Side-chain requirements for a minibinder against a bacterial acetyltransferase

The binder covers a surface of a bacterial acetyltransferase where a β-strand, with backbone groups free for pairing, lies beside a helix and the loop leading into it. Hydrophobic side chains lie between strand and helix, bordered by lysines and glutamates.

Target sequence: MIRKFKETDLNSIMKLWLETNISAHDFIDEKYWRSNYEKVREMMPKATIYVYEDNSIKGFTGLSGNYIAGIFVEADSQSKGIGKALLDYIKGINEELILHVL

Starting sequence of the 86-residue minibinder: EDAILNFNADDDDVARIVAYALGLDADDLFDFDDYFRLLYMYRENDGDVDTYEVIFEDEDGDLYFLTFEVYDDGRAEIRELRIRIR

Co-folded model of the target and the binder:
């Protein structure tokens, strides 16, 4: 089920953000990601965030207007269409989506 | 940072580049029976980089506009992904 972010979700999505990045970059020292944690945590409530919840939060996406800030999926829940579900959800509430790198 | 050695605009290339732009595994975004239709491709070589502008249509009729660069080593840099929902 996809729903809007609640302030009480912040710890859960930060855990997912951290775990996803550590898992994806296994030869990078874990301390690198932990050093950016507080900066990212400060920025999260300023974005529009939707979460995919199935007993627990399995993924999330962030928007700034119609710009996609990111889509994140729990490593153990990958290949189950969660990324597609998140993208399809934000397609349903926007007429155009933009991801601009740089 | 992952290498994209040759872009042929087939369904596999489309899935990879869209997933790459979004930072997802292609398996999270598409499955094997998804289809894309190439509507437009422009390619320009400028020394050791190819610059692409491509437009795809998915099965729902949504349009994907991509601008990206592919370097001689296969590295790709996504400049813009725009999705028009219809």
């Amino acid at each position: 089920m996809i729903r809007k972010f609640k302030e009480t979700d912040l710890n859960s999505i930060m855990k997912l953000w951290l775990e996803t990045n550590i898992s994806a970059h296994d030869f990078i020292d874990e301390k690198y990601w932990r050093s950016n944690y507080e900066k990212v945590r400060e920025m999260m409530p300023k974005a529009t965030i939707y979460v995919y919840e199935d007993n627990s939060i399995k993924g999330f996406t962030g928007l700034s207007g119609n710009y996609i800030a990111g889509i994140f999926v729990e490593a153990d829940s990958q290949s189950k269409g969660i990324g597609k579900a998140l993208l399809d959800y934000i397609k349903g509430i926007n007429e155009e989506l933009i991801l601009h790198v740089l | 940072e992952d290498a994209i050695l040759n872009f042929n605009a087939d369904d596999d290339d489309v899935a990879r580049i869209v997933a790459y732009a979004l930072g997802l595994d292609a398996d999270d975004l598409f499955d094997f029976d998804d289809y894309f239709r190439l509507l437009y491709m422009y390619r320009e070589n400028d020394g050791d980089v190819d610059t692409y502008e491509v437009i795809f249509e998915d099965e729902d009729g949504d349009l994907y506009f991509l601008t990206f660069e592919v370097y001689d080593d296969g590295r790709a840099e996504i400049r813009e992904l725009r999705i028009r929902i219809r």

All structures and all effects on binding are computed estimates, and none has been tested by experiment.

At the start, the binder's fourth strand pairs with the target strand: binder Arg79, Leu81, Ile83 and the following loop residue Ile85 form backbone hydrogen bonds with target Val101, Leu99, Leu97 and Glu95, respectively. Binder Asp58, Asp62 and Tyr64 surround target Lys91, while the binder loop from Leu24 to Leu29 lies against the target helix and its neighboring residues. Each trial mutates the working design, meaning the best binder up to that point.

1. Modeling suggests that, upon p.Ile85Asp, the binder loses affinity for the target. Besides making its backbone hydrogen bond, binder Ile85 rests against target Lys91, Glu95, Glu96 and Leu97. The variant cannot be placed reliably, so its contacts are unknown. A short, charged aspartate probably substitutes poorly for a side chain that covers nonpolar surface. The starting design is kept.

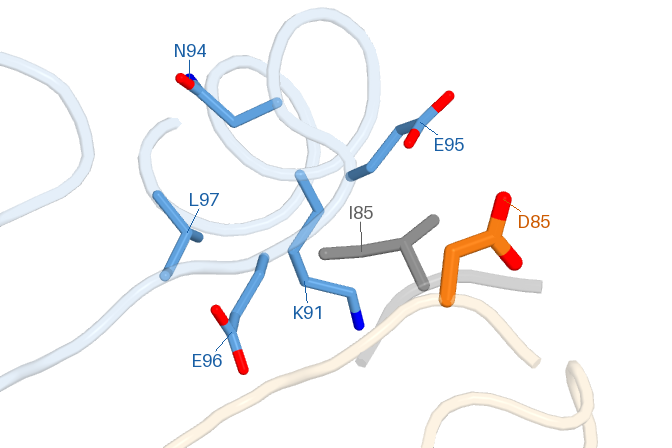
Close-up of p.Ile85Asp with target Lys91, Glu95, Glu96 and Leu97, showing the old side chain in gray, the new in orange and target residues in blue. Only one of the repeated predictions is pictured each time, with dashes for its possible hydrogen bonds; the discussion ignores those that don't recur across predictions.

2. What p.Leu22Arg/p.Ile83Met does is sharply reduce predicted binding. Binder Leu22, in the first helix, grazes target Ile68, Ile71, Leu87 and Leu99, and binder Ile83 pairs with target Leu97. No dependable complex emerges for the variant. Arginine may bring charge too near a hydrophobic patch, and methionine may support the strand less well than isoleucine, but the effects cannot be separated. Neither mutation is kept.

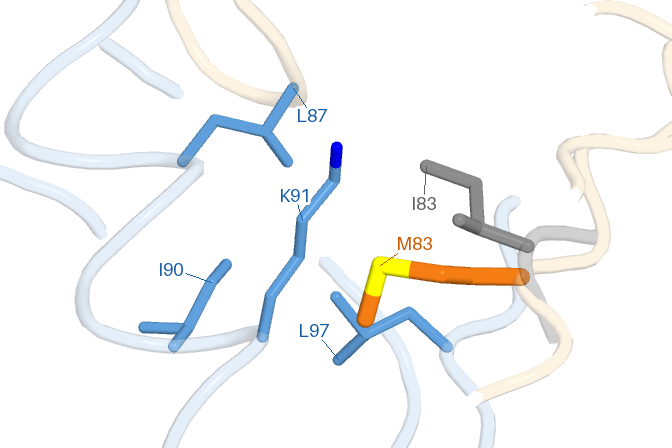
The p.Ile83Met site, superposed on the earlier pose, with target Leu87, Ile90, Lys91 and Leu97.

3. The modeled grip of the p.Ile78Pro variant on the target tightens. In the fourth strand, proline lies against target Val101 just as isoleucine does. Elsewhere, binder Asp62 gains packing against target Lys91, while binder Asp27 loses its contact with target Ser79 and binder Asp28 loses those with target Gln78 and Lys84. These exchanges do not clearly explain the gain, although the proline ring may steady the backbone just ahead of the paired segment. The variant becomes the working design.

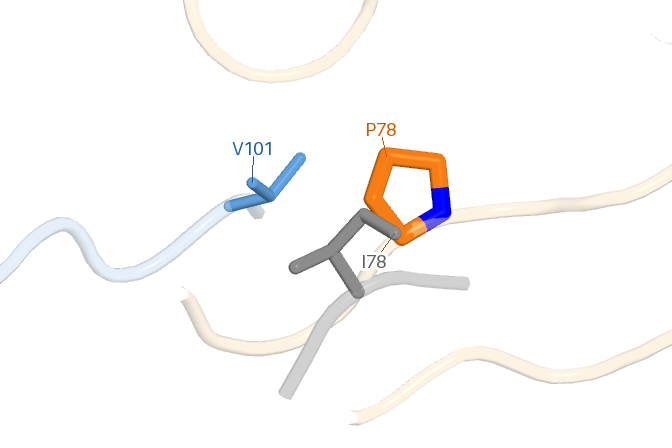
The p.Ile78Pro site with target Val101.

4. When it comes to p.Asp58Ile/p.Asp60Glu/p.Asp62Asn, predicted binding gets worse. Binder Asp58 and Asp62, on the second and third strands, form salt bridges with target Lys91, whereas Ile58 makes no lasting contact and Asn62 only brushes the lysine. Binder loop position 60 stays clear of the target, and binder Leu29 loses its packing against target Lys84. Removing the negative charges around target Lys91 is the likeliest cause. The mutations are dropped.

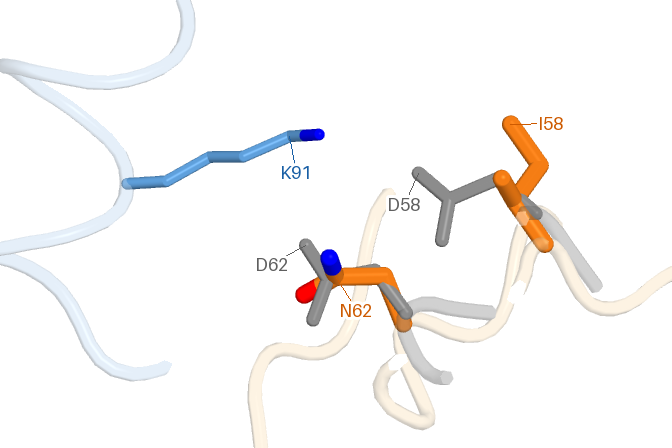
The p.Asp62Asn/p.Asp58Ile sites with target Lys91.

5. The pair p.Asp27Asn/p.Leu29Tyr is predicted, relative to the working design, to be detrimental to binding. Binder loop position 27 has no stable contact before or after. Binder Leu29 leans on target Lys84, but tyrosine finds no steady partner, perhaps because its large ring fits this loop less readily. The working design stands.

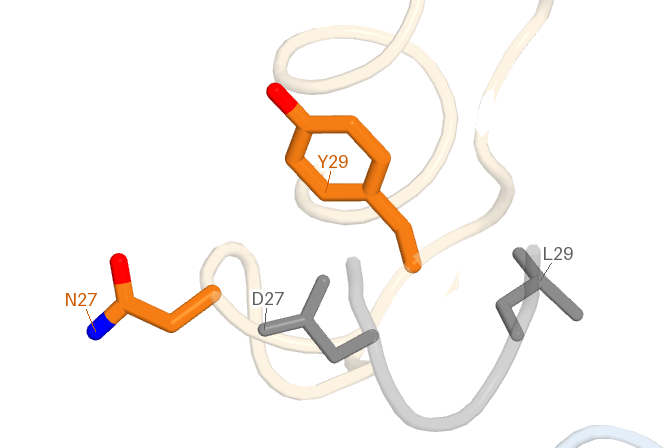
The p.Leu29Tyr/p.Asp27Asn sites, with the old binder superposed on the new pose and no target residue close enough to draw.

6. Modeling suggests that, upon p.Gly23Ala/p.Leu81Arg, the binder loses much of its affinity. Binder Gly23 is a loop residue without a steady contact, while Leu81 pairs with the backbone of target Leu99. The variant's placement is uncertain. Alanine may strain the turn after the first helix, or arginine may disturb the paired strand. Both are discarded.

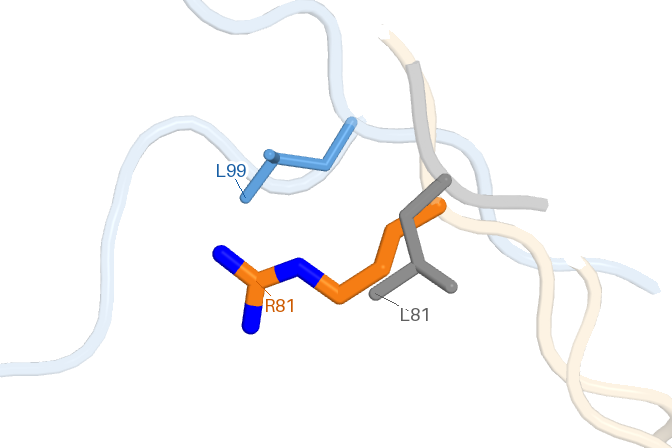
The p.Leu81Arg site, superposed on the earlier pose, with target Leu99.

7. What p.Asp62Leu/p.Tyr64Phe/p.Ile85Thr does is greatly weaken computed binding. It removes the binder's Asp62 carboxylate and Tyr64 hydroxyl, both of which engage target Lys91 from the third strand, and shrinks the side chain lying against target Lys91 and Leu97. The new contacts cannot be assigned with confidence, but the combined loss around the lysine is a plausible cause. None is carried forward.

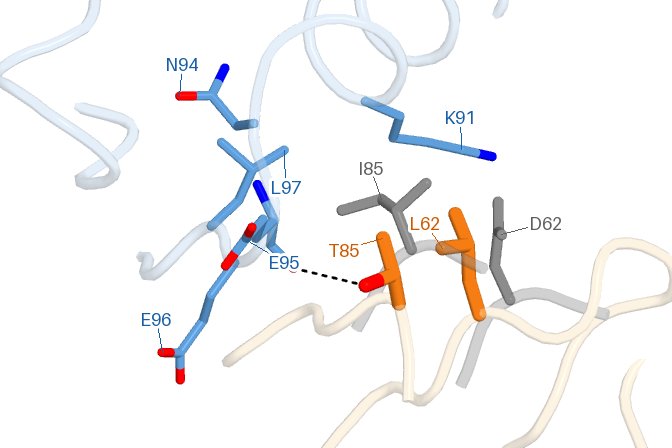
The p.Ile85Thr/p.Asp62Leu sites with target Lys91, Glu95, Glu96 and Leu97.

8. The predicted grip of the p.Leu29Glu/p.Arg84His variant loosens markedly. In the working design, binder Leu29 touches target Lys84, and binder Arg84, in the fourth strand, forms a salt bridge with target Glu96. The variant has no well-defined bound position. Glutamate might in principle attract the lysine but sacrifices nonpolar surface, and the shorter, mostly neutral histidine is unlikely to preserve the salt bridge. The pair is rejected.

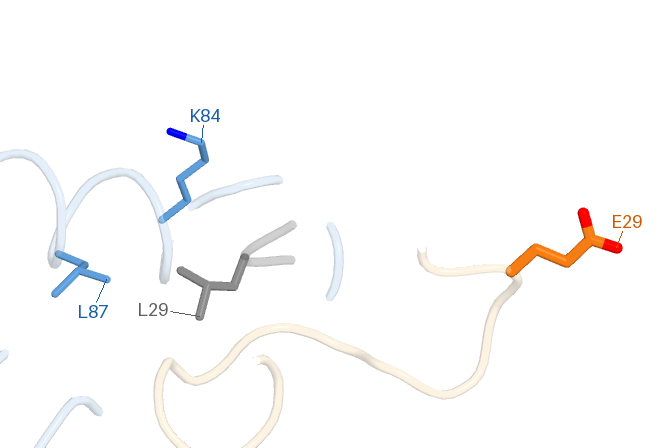
The p.Leu29Glu site, superposed on the earlier pose, with target Lys84 and Leu87.

9. With p.Leu24Ile/p.Ile85Leu, modeled binding gets worse. Binder Ile24 keeps the loop's contacts with target Ile71 and Gly83. Binder Leu85 retains the backbone bond and still touches target Lys91, but no longer packs against target Glu95, Glu96 or Leu97. Binder Arg82 also loses packing against target Glu96, while binder Ile83 gains it against target Leu87. Binder Asp60 gains a salt bridge with target Lys84 but approaches the like-charged target Asp88. The contacts suggest that shape matters at binder position 85, beyond hydrophobicity alone. The variant is set aside.

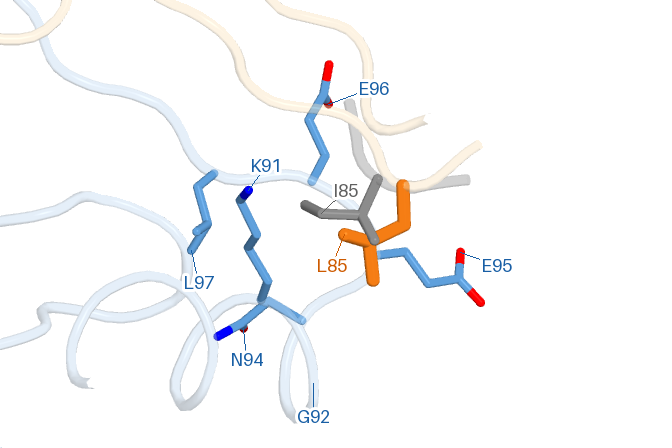
The p.Ile85Leu site with target Lys91, Glu95, Glu96 and Leu97.

10. The mutation p.Asn45Thr is expected to be roughly neutral for binding. This position, in the binder's first strand, has no persistent target contact with either side chain, which is consistent with the result. Asparagine is retained.

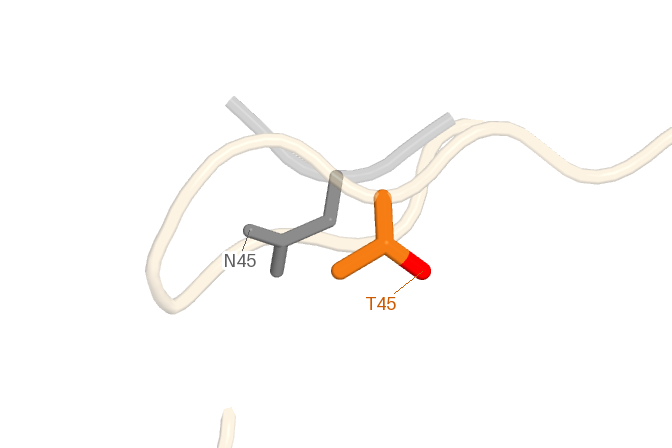
The p.Asn45Thr site, with no target residue close enough to draw.

11. Modeling suggests that, upon p.Glu1Gln/p.Leu24Ile, the binder gains affinity. Its first residue engages the target in neither form, Ile24 meets target Ile71 and Gly83 as leucine does, and binder Leu29 loses its packing against target Lys84. The contacts do not explain the gain, and neither mutation can be credited alone. Because Ile24 is accommodated here, Leu85 becomes the likelier source of the loss in trial 9. Both mutations join Pro78 in the working design.

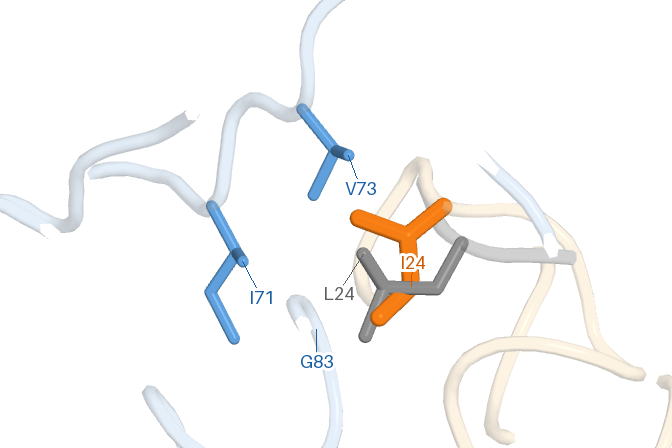
The p.Leu24Ile site with target Ile71, Val73 and Gly83.

12. What p.Leu29Ser/p.Arg84Ala/p.Ile85Thr does is cut predicted binding severely. In the working design, binder Leu29 now rests on target Leu87, Arg84 only skims target Glu95, and Ile85 keeps its original contacts. The variant yields no trustworthy arrangement. Smaller, more polar residues at binder positions 29 and 85 probably weaken separate parts of the interface at once. The mutations are not kept.

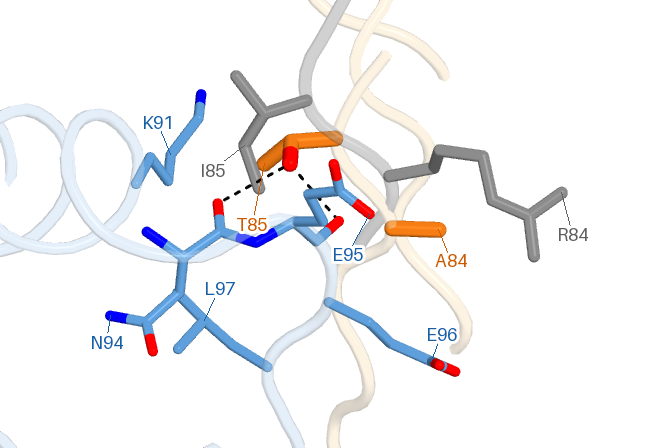
The p.Ile85Thr/p.Arg84Ala sites with target Lys91, Glu95, Glu96 and Leu97.

13. The computed grip of the p.Leu22Tyr/p.Leu29Ile/p.Arg84His variant loosens greatly. Beforehand, binder Leu22 sits against target Ile68 and Leu99, Leu29 against target Leu87, and Arg84 just reaches target Glu95. Afterward, the binder's position is unresolved. Tyrosine may crowd the hydrophobic patch, although either accompanying mutation could contribute. The working design is unchanged.

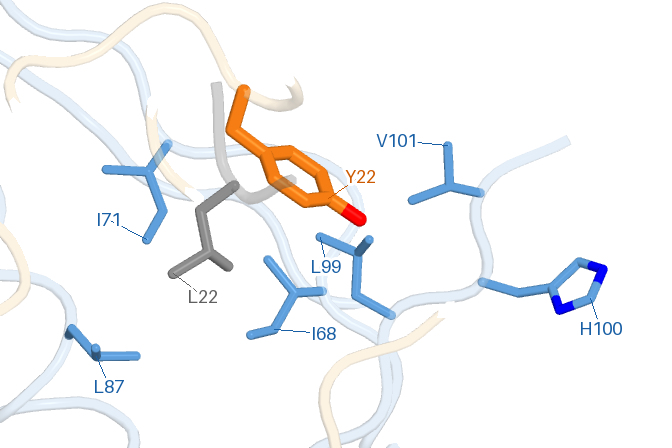
The p.Leu22Tyr site, superposed on the earlier pose, with target Ile68, Ile71, Leu87 and Leu99.

14. On its own, p.Leu29Tyr is predicted to be strongly detrimental to binding. The binder's leucine contacts target Leu87, whereas tyrosine holds no steady contact. This trial isolates the position and, in agreement with trial 5, suggests that leucine suits the loop's approach to the target helix better than a bulky aromatic residue. Leucine stays.

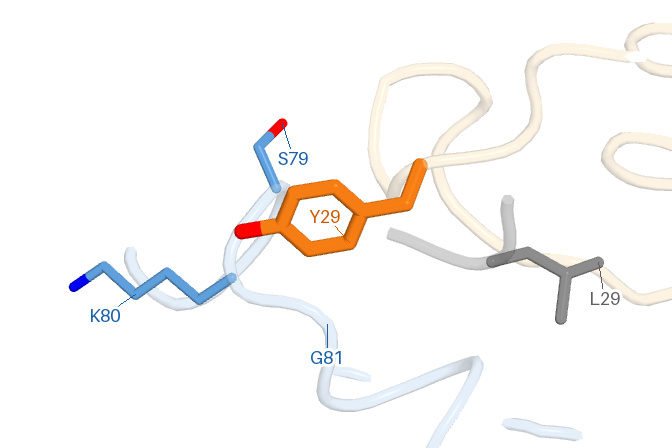
The p.Leu29Tyr site, with the old binder superposed on the new pose, beside target Ser79, Lys80 and Gly81.

15. When it comes to p.Ala3Ile/p.Leu29Tyr/p.Asp33Gly, predicted binding gets worse. Binder loop positions 3 and 33 have no stable target contact in either form, but Tyr29 here does reach target Leu87, as leucine does. The loss is smaller than with tyrosine alone, so the accompanying mutations may help accommodate the ring, perhaps through the flexibility of glycine. The variant is dropped.

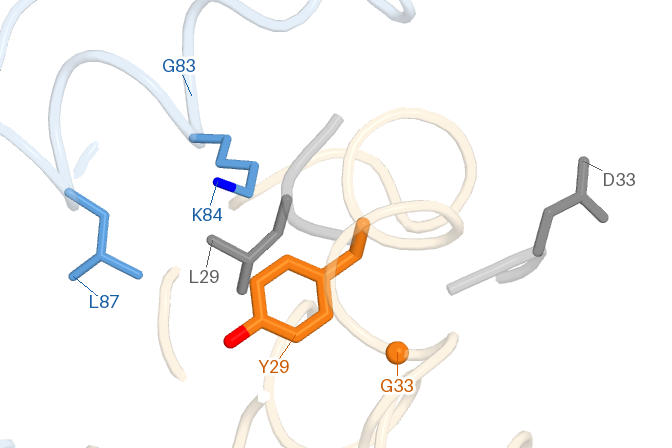
The p.Leu29Tyr/p.Asp33Gly sites with target Gly83, Lys84 and Leu87.

16. Modeling suggests that, upon p.Ile24Val/p.Asp25Ile/p.Pro78Leu, affinity falls steeply. In the working design, binder Ile24 contacts target Ile71 and Gly83, Asp25 hydrogen-bonds to target Ser79, and Pro78 lies on target Val101. The variant cannot be positioned with confidence. Valine offers less surface, isoleucine has no polar side-chain group, and leucine lacks proline's backbone restraint, so any of them could be responsible. All are discarded.

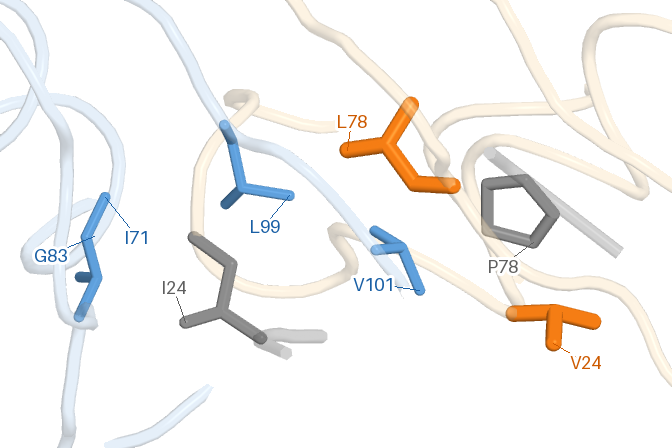
The p.Ile24Val/p.Pro78Leu sites, superposed on the earlier pose, with target Ile71, Gly83, Leu99 and Val101.

17. The combination p.Tyr42Arg/p.Phe65Asp/p.Arg86Ala is predicted, relative to the working design, to be beneficial for binding. These positions lie in the binder's first strand, third strand and terminal loop, and none holds a steady target contact before or after. The contacts therefore offer no explanation, though an indirect effect on fold or charge distribution is possible. All three mutations are carried forward.

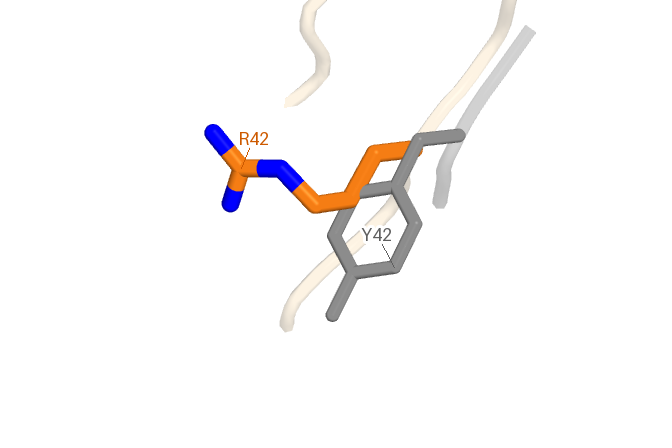
The p.Tyr42Arg site, with no target residue close enough to draw.

The best design overall carries p.Glu1Gln/p.Leu24Ile/p.Tyr42Arg/p.Phe65Asp/p.Ile78Pro/p.Arg86Ala. It is predicted to bind far better than the starting design, and its interface is modeled with confidence.

Final sequence: QDAILNFNADDDDVARIVAYALGIDADDLFDFDDYFRLLYMRRENDGDVDTYEVIFEDEDGDLYDLTFEVYDDGRAEPRELRIRIA

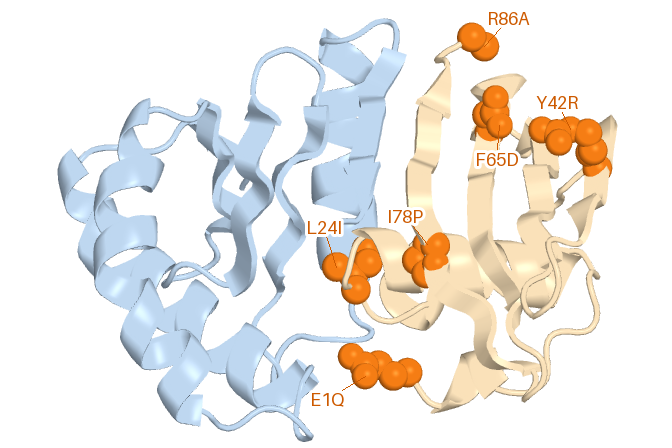
The whole final complex, with the target in pale blue, the binder in pale orange and side chains that differ from the start as orange spheres.

The predictions favor a binder that extends the target's sheet through the backbones of binder Arg79, Leu81, Ile83 and Ile85. Along this segment, the best design sets Pro78 against target Val101, Glu80 against target His100, and Arg82 against target Glu96 and Ile98. Proline at binder position 78 is the only improvement isolated by a single mutation. Isoleucine is favored at position 85, where every variant with aspartate, threonine or leucine fares worse, although only aspartate is tested alone. Target Lys91 appears best served by the carboxylates of binder Asp58 and Asp62 together with the hydroxyl of Tyr64.

Facing the target's hydrophobic patch, the predictions favor aliphatic side chains on the binder: isoleucine at position 24 and leucine at 22 and 29, even though these leucines are not among the main contacts of the final model. Nearby, binder Asp28 supplies a hydrogen bond to the backbone of target Lys80. The clearest substitutions to avoid in the binder are aspartate at 85 and tyrosine at 29. Combined mutations also argue against arginine at 22 or 81, tyrosine at 22, replacing Arg84, and removing the acids around target Lys91. The modeled gains all leave the strand pairing and this lysine's partners intact.